The binder covered a surface of ribonuclease VapC from an Actinomycetota bacterium formed mainly by two helical stretches and the loops that follow them. Nonpolar side chains lined this site, together with several arginines and aspartates.

Target sequence: MCRDEGAHGGPGRQGVSVGYVESSALVKLAINEPEAPSLRQAIRSHDQLATSELAFLEVGRAARRDDGDDGLARTRAVMLPFVPVTIDRRILEAAVGIDPTTLRSLDAIHVATALGLQMPDLVFYSYDQRTISAAEANGLTVASPGA

Starting minibinder, 88 residues: MRRLVLVREELFPVSPEDEKALRIFREGVELWADLVATDYEAEERYEDGNLVLTIRLTRPSGRELVLVFTFSGDRLRVRVYEVEDEEE

Folding the sequences together gives this model.
Amino acid sequence: MCRDEGAHGGPGRQGVSVGYVESSALVKLAINEPEAPSLRQAIRSHDQLATSELAFLEVGRAARRDDGDDGLARTRAVMLPFVPVTIDRRILEAAVGIDPTTLRSLDAIHVATALGLQMPDLVFYSYDQRTISAAEANGLTVASPGA
Amino acid sequence: MRRLVLVREELFPVSPEDEKALRIFREGVELWADLVATDYEAEERYEDGNLVLTIRLTRPSGRELVLVFTFSGDRLRVRVYEVEDEEE
Repeated sequence: MCRDEGAHGGPGRQGVSVGYVESSALVKLAINEPEAPSLRQAIRSHDQLATSELAFLEVGRAARRDDGDDGLARTRAVMLPFVPVTIDRRILEAAVGIDPTTLRSLDAIHVATALGLQMPDLVFYSYDQRTISAAEANGLTVASPGA
Repeated sequence: MRRLVLVREELFPVSPEDEKALRIFREGVELWADLVATDYEAEERYEDGNLVLTIRLTRPSGRELVLVFTFSGDRLRVRVYEVEDEEE
């Protein structure tokens, strides 16, 4: 048995981090938009995946509009790997404070939720330009694979 | 030697008689496993007339997850466990 092979101690284990995926990105997975393959590949590197509990509403409605009850069923399955962070008073207070004040409230909740995880290696996934800008301005690392 | 720690539980209004919804759900679970795991195994069994689906998967970090799906009545319960390597 060879112990000097680096297969199980390599960089892949160093890549463990949290991926926060907000609704514009989750929709890509639920309705299989062109960015979905790139997004799936990017988030595979994360050992933990998270989103807001709000995402079920946003993605579920989009998927249901796209494919009815089948779309909703797919949303439930797609969201299983994502820990749905509960929206409590603490997150709402933080979201009120997210700049710029022109950011939609739902997008502010996503940014505040991601910041509240306090994970310095967190990557924030979004395809919405206003949300991307706000996330970056608040110090989050943002990715939009395949965009 | 190894034990399961429940880390998440979800309850969905998915009936076992809704074969189309179940198929779509199962396909989504397999995509989920491909999304987050380097390897996985799935087993089906019946307990007291109810389907139980168990998926064991390995994350890129080498840590393991076990997902247990129990179909009972018009509900689907999903439990997600982490595996702890504790010796006793």

All structures and effects on binding were computed, and none was measured. Each mutant was made from the working design, the best obtained up to that point, and compared with it. Replaced residues always belong to the binder.

## Mutant 1

Arg8→Met + Leu35→Asp altered the first strand and the helix. Arg8 had hydrogen-bonded to the target backbone at Leu80 and Phe82, and Leu35 had rested against target Arg40 and Ile43. The pair was predicted to be deleterious. No reliable complex emerged, perhaps because methionine cannot donate those bonds or because aspartate suits a nonpolar contact poorly.

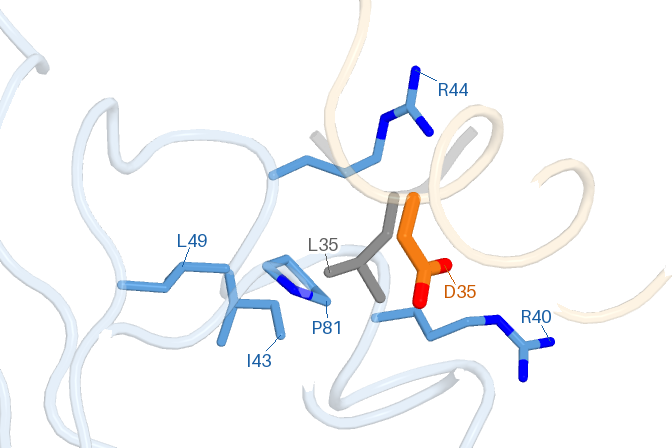
Leu35→Asp, laid onto the earlier pose, with the old side chain gray, the new one orange and target residues, including Arg40 and Ile43, blue. These views use one predicted model apiece and draw its polar contacts as dashes; the text counts only contacts that most of the models share.

## Mutant 2

In Phe25→Leu + Leu35→Ile, both on the helix, the original phenylalanine had covered target Arg76, Ala77 and Leu80. The predicted effect was neutral, and the starting design was retained. Ile35 preserved the contacts with target Arg40 and Ile43, suggesting that a similar aliphatic group could serve. Leu25 made no lasting contact, a loss with no evident cost.

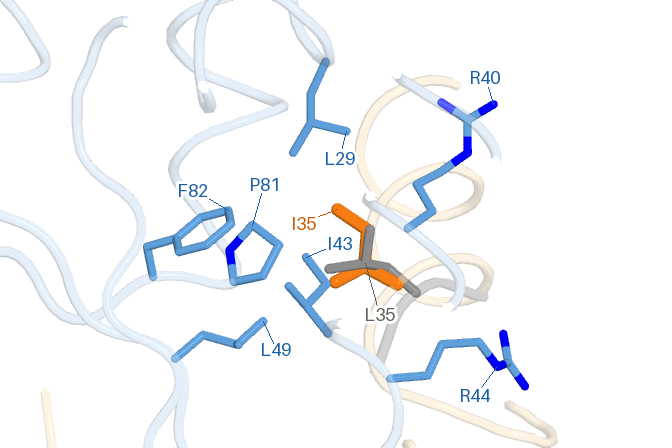
Leu35→Ile beside target Leu29, Arg40 and Ile43.

## Mutant 3

Leu31→Val + Val80→Ile changed helix and fifth-strand residues that had no persistent target contact. Predicted to be beneficial, both entered the working design. Val31 grazed target Arg40 and Ile80 grazed target Leu80, contacts too slight to explain the gain.

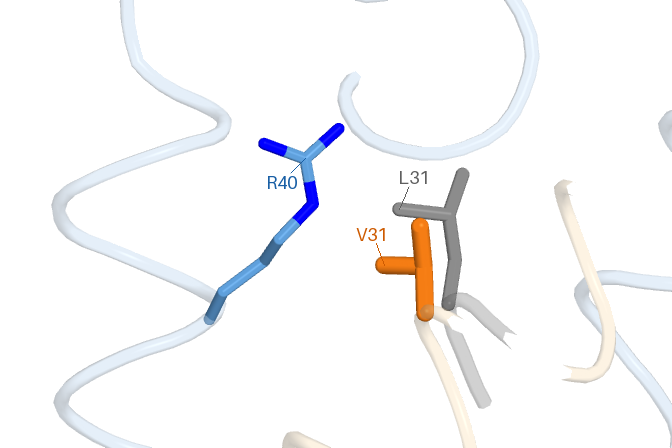
Leu31→Val near target Arg40.

## Mutant 4

Ile24→Ser + Trp32→Ala shortened two helix side chains, the first lying against target Asp70 and Arg74 and the second against target Pro81. The combination was predicted to be strongly beneficial and was carried forward. Ser24 and Ala32 still met Asp70 and Pro81, respectively, but the binder shifted, gaining a hydrogen bond from its Ala21 backbone to target Asp70 while losing others. Removing bulk may have let the helix settle better, although neither replacement was tested alone.

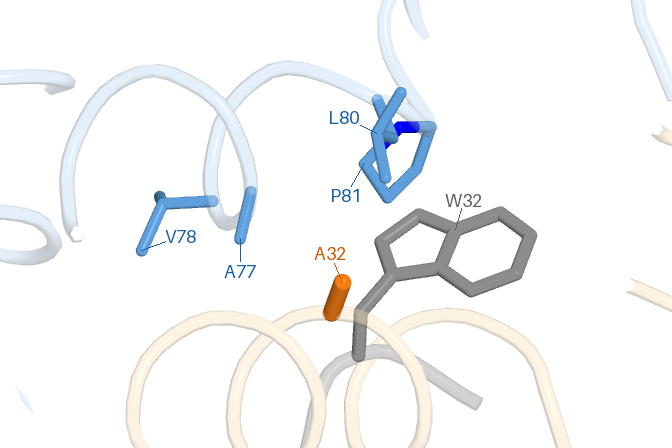
Trp32→Ala facing target Val78 and Pro81.

## Mutant 5

Arg59→Leu + Leu67→Tyr lay in the third and fourth strands. Arg59 had hydrogen-bonded to the backbone of target Asp47, whereas Leu67 had no regular target partner. The modelled effect was beneficial, and both were kept. Leu59 only brushed Asp47, but Tyr67 reached target Leu80, and binder Ala32 and Leu35 gained contacts with target Val78 and Leu29, respectively. Broader nonpolar packing plausibly outweighed the lost hydrogen bonding.

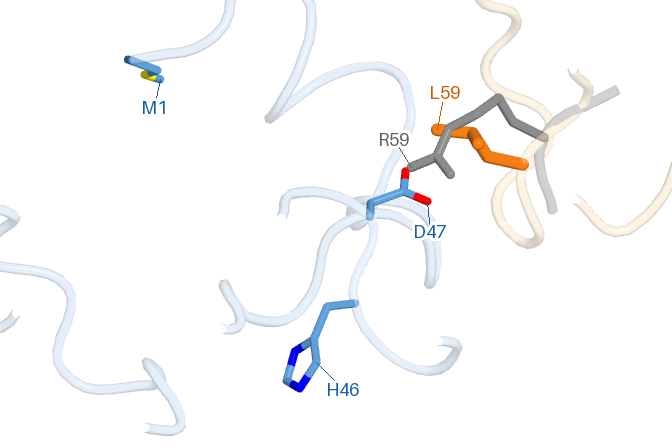
Arg59→Leu next to target His46 and Asp47.

## Mutant 6

Before Arg8→Lys + Phe25→Tyr, the arginine had bonded to the backbone of target Leu80, and the phenylalanine had lain over target Arg76 and Ala77. The mutant was predicted to be strongly deleterious and could not be placed reliably on the target. A hydroxyl at a largely nonpolar contact may have been costly, but this pair did not separate the two effects.

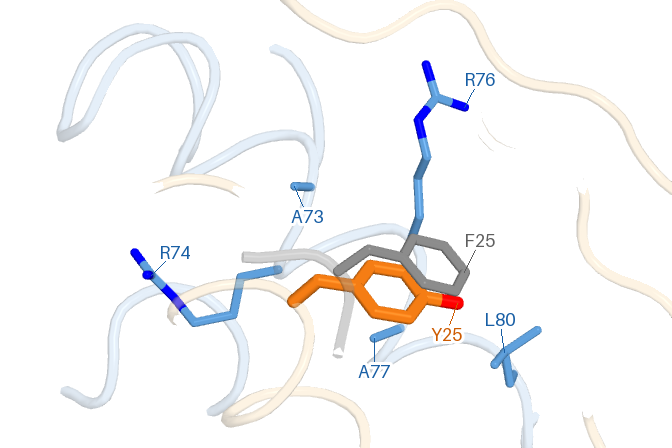
Phe25→Tyr with target Ala73, Arg76 and Ala77.

## Mutant 7

Ser24→Ile + Phe25→Tyr + Leu59→Arg + Tyr67→Leu combined three reversions with tyrosine at position 25. Ser24 had contacted target Asp70, Leu59 had skimmed target Asp47, and Tyr67 had met target Leu80. A strongly deleterious effect was predicted. Tyr25 hydrogen-bonded to target Arg76 but left target Ala77, Leu67 fell out of contact, and the salt bridge from binder Glu27 to target Arg74 disappeared. New hydrogen bonds apparently did not compensate.

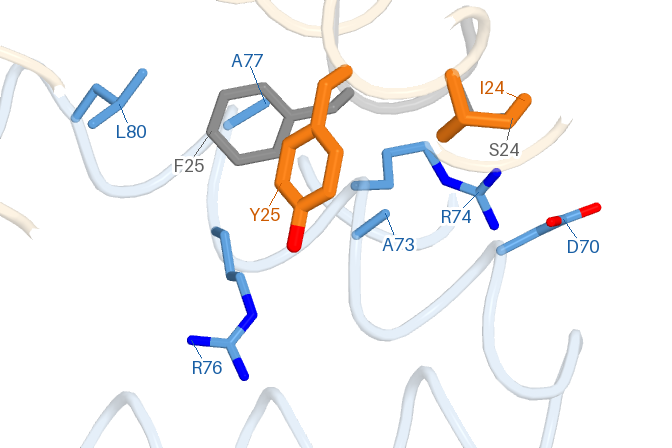
Phe25→Tyr and Ser24→Ile opposite target Asp70, Ala73 and Arg76.

## Mutant 8

Leu35→Thr + Pro60→Ala replaced a leucine nestled against target Leu29, Arg40 and Phe82 and a loop proline just reaching target Arg44. The pair was computed to be neutral and was not adopted. Thr35 contacted target Arg40 and Ile43, and Ala60 stayed peripheral. A smaller uncharged residue thus seemed tolerable at position 35.

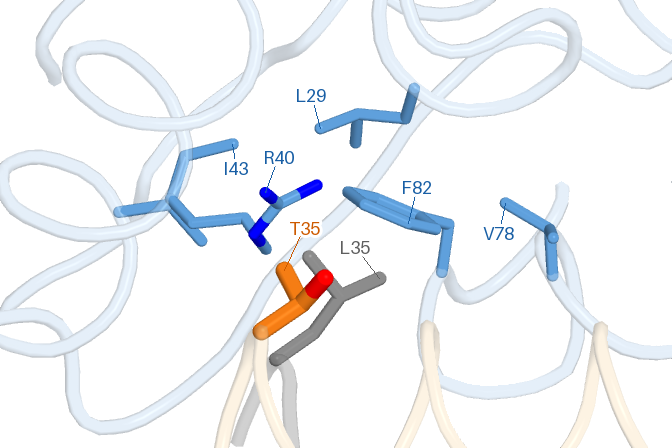
Leu35→Thr among target Leu29, Arg40, Ile43 and Phe82.

## Mutant 9

Pro16→Val + Ser61→Asp affected two loops. Pro16 had no lasting target contact, while Ser61 had hydrogen-bonded to target Asp47. Together they were predicted to be deleterious. Val16 remained uninvolved, but Asp61 put a negative charge beside Asp47, which lost its salt bridge to binder Arg63. Repulsion was a likely contributor.

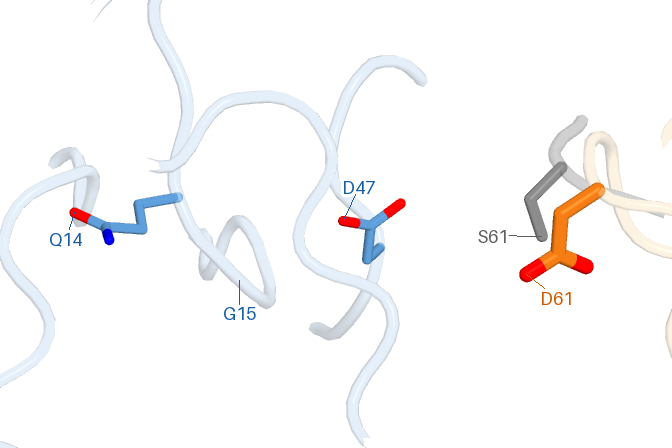
Ser61→Asp near target Asp47.

## Mutant 10

Phe12→Leu + Lys20→Glu + Phe25→Leu + Ser61→Asp spanned much of the interface. First-strand Phe12 had covered target Arg76 and Leu80, and helix residue Lys20 had formed a salt bridge with target Asp70. The predicted result was deleterious. Leu12 retained only target Arg76 and Leu25 only target Ala77, while Glu20 faced the like-charged Asp70 and Asp61 lost contact. Reduced packing and mismatched charge may both have mattered.

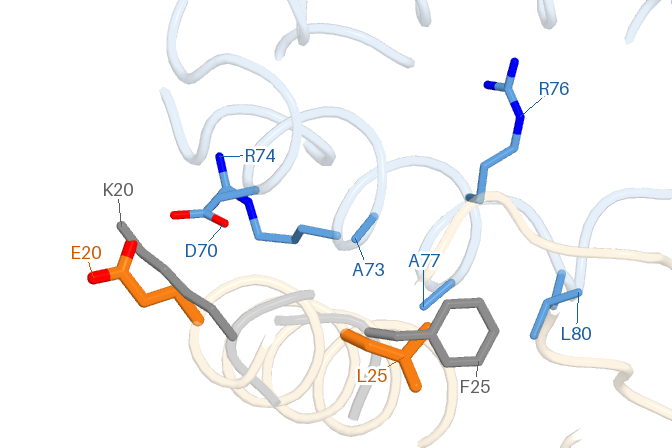
Phe25→Leu and Lys20→Glu alongside target Asp70, Arg76 and Ala77.

## Mutant 11

Phe12→Gln + Ser24→Asp + Phe25→Ile + Ser61→Trp exchanged both rings adjoining target Arg76 and the serines at target Asp70 and Asp47. This set was predicted to be strongly deleterious. With no dependable bound arrangement, the cause remained uncertain, though lost aromatic packing and an acid near Asp70 were candidates.

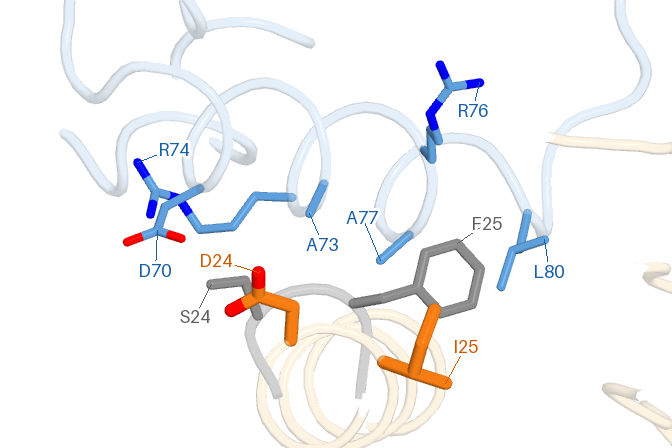
Phe25→Ile and Ser24→Asp with target Asp70, Arg76 and Ala77.

## Mutant 12

In Ala37→Val + Tyr67→Trp, the loop alanine had made a backbone hydrogen bond to target Arg44, and the tyrosine had leaned on target Leu80. Modelling indicated a deleterious effect. Val37 merely grazed Arg44, and Trp67 met target Pro81 instead. Binder Asp34 gained salt bridges, but these perhaps could not offset losing the backbone bond and the link from binder Glu27 to target Arg74.

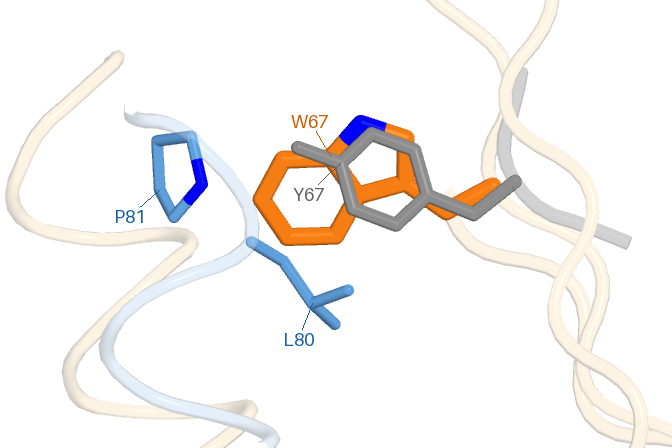
Tyr67→Trp beside target Leu80 and Pro81.

## Mutant 13

Pro13→Gly + Lys20→Trp + Phe25→Leu + Glu27→Asp altered the helix and the preceding loop. Pro13 and Phe25 had contacted target Arg76, while Lys20 and Glu27 had paired with target Asp70 and Arg74. The computed effect was strongly deleterious, and no convincing complex was obtained. Disrupted salt bridges and a more flexible loop were possible causes.

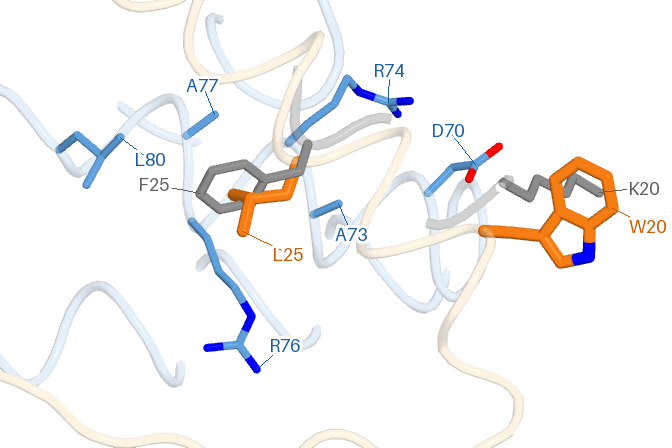
Phe25→Leu and Lys20→Trp near target Asp70, Arg74 and Arg76.

## Mutant 14

Glu10→Arg + Lys20→Arg + Ala32→Ile + Arg63→Leu changed a peripheral strand glutamate, the partners of target Asp70 and Asp47, and the alanine against target Val78 and Pro81. Predicted to be strongly deleterious, the mutant had no well-defined position on the target. Isoleucine may have crowded the helix contact, and Leu63 could not have kept the salt bridge to Asp47.

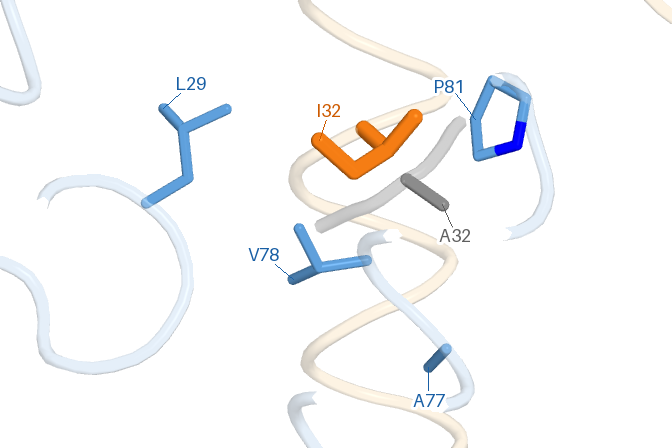
Ala32→Ile facing target Val78 and Pro81.

## Mutant 15

Arg8→Lys + Thr38→Ile + Pro60→Val + Leu76→Ala involved three strands and a loop. Arg8 had bonded to target Leu80, Thr38 and Pro60 had lightly touched target Arg44, and Leu76 had no stable contact. The set was predicted to be beneficial and became the working design. Lys8 kept the backbone hydrogen bond, Ile38 packed against target Arg44 and Val60 against target Ser45, and binder Asp34 gained a salt bridge to target Arg40. Closer packing along this target helix probably helped. The tolerance of Lys8 also cast suspicion on Tyr25 in mutant 6.

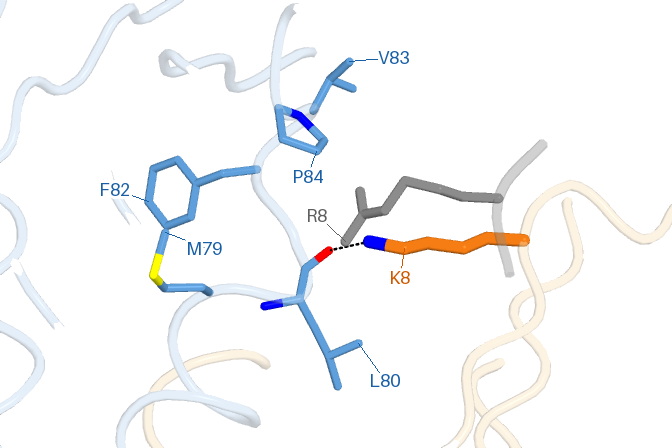
Arg8→Lys beside target Leu80, Phe82 and Pro84.

## Mutant 16

Phe25→Tyr + Leu65→Gln replaced the ring now resting on target Ala73 and Ala77 and a fourth-strand leucine without persistent target contact. The prediction was strongly deleterious. Tyr25 kept both contacts and Gln65 made none, so local contacts did not explain the result. Elsewhere, binder Leu35 left target Pro81 and contacts with target Asp47 thinned, suggesting that added polarity disturbed the fit or the fold.

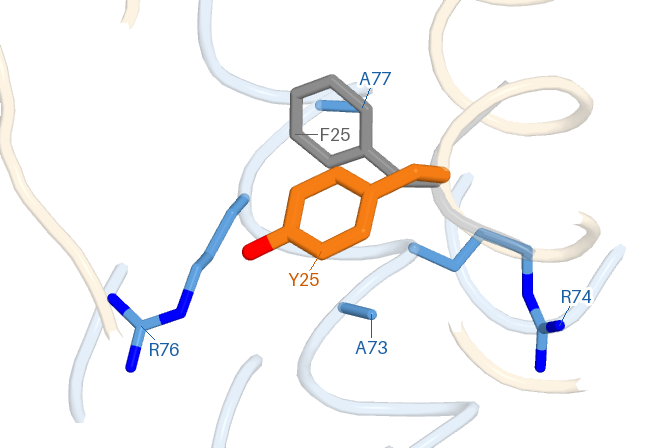
Phe25→Tyr over target Ala73 and Ala77.

## Final design and target preferences

Mutant 15 was the best design overall. Its accumulated replacements, from mutants 3, 4, 5 and 15, were predicted to be strongly beneficial relative to the start, and its interface was modelled with confidence.

Final sequence: MRRLVLVKEELFPVSPEDEKALRSFREGVEVAADLVAIDYEAEERYEDGNLVLTIRLTLVSGRELVYVFTFSGDRARVRIYEVEDEEE

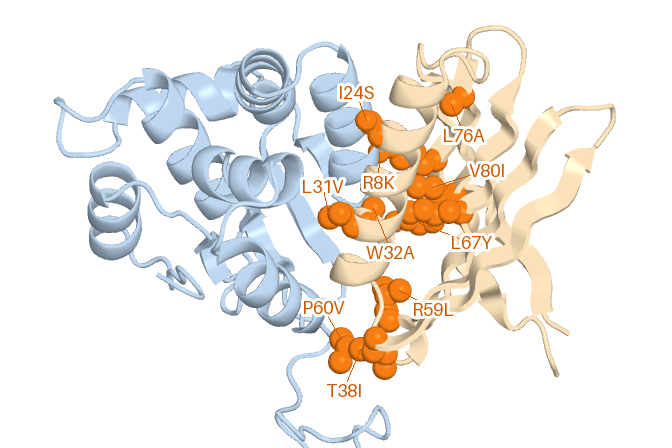
The final complex, with the target pale blue, the binder pale orange and side chains differing from the start as orange spheres.

The predictions favored nonpolar cover for the target's Ala73 to Phe82 stretch, supplied by binder Phe12, Phe25, Val31, Ala32, Val36 and Phe69. Small residues at binder positions 24 and 32 were favored together, and position 35 accepted leucine, isoleucine or threonine. Aliphatic residues at 38 and 60 extended the packing to target Arg44 and Ser45.

Around this patch, the models favored complementary charges: binder Lys20 with target Asp70, binder Glu27 with target Arg74, binder Asp34 with target Arg40 and Arg44, and binder Arg63 with target Asp47. Hydrogen bonds came from the binder's basic residue at 8, Ser61 and the Ala37 backbone. Although no replacement was tested singly, the predictions argued against acids facing target Asp47 or Asp70, aspartate at binder position 35, bulk at 32, and especially tyrosine at 25, which accompanied a large predicted loss every time it appeared.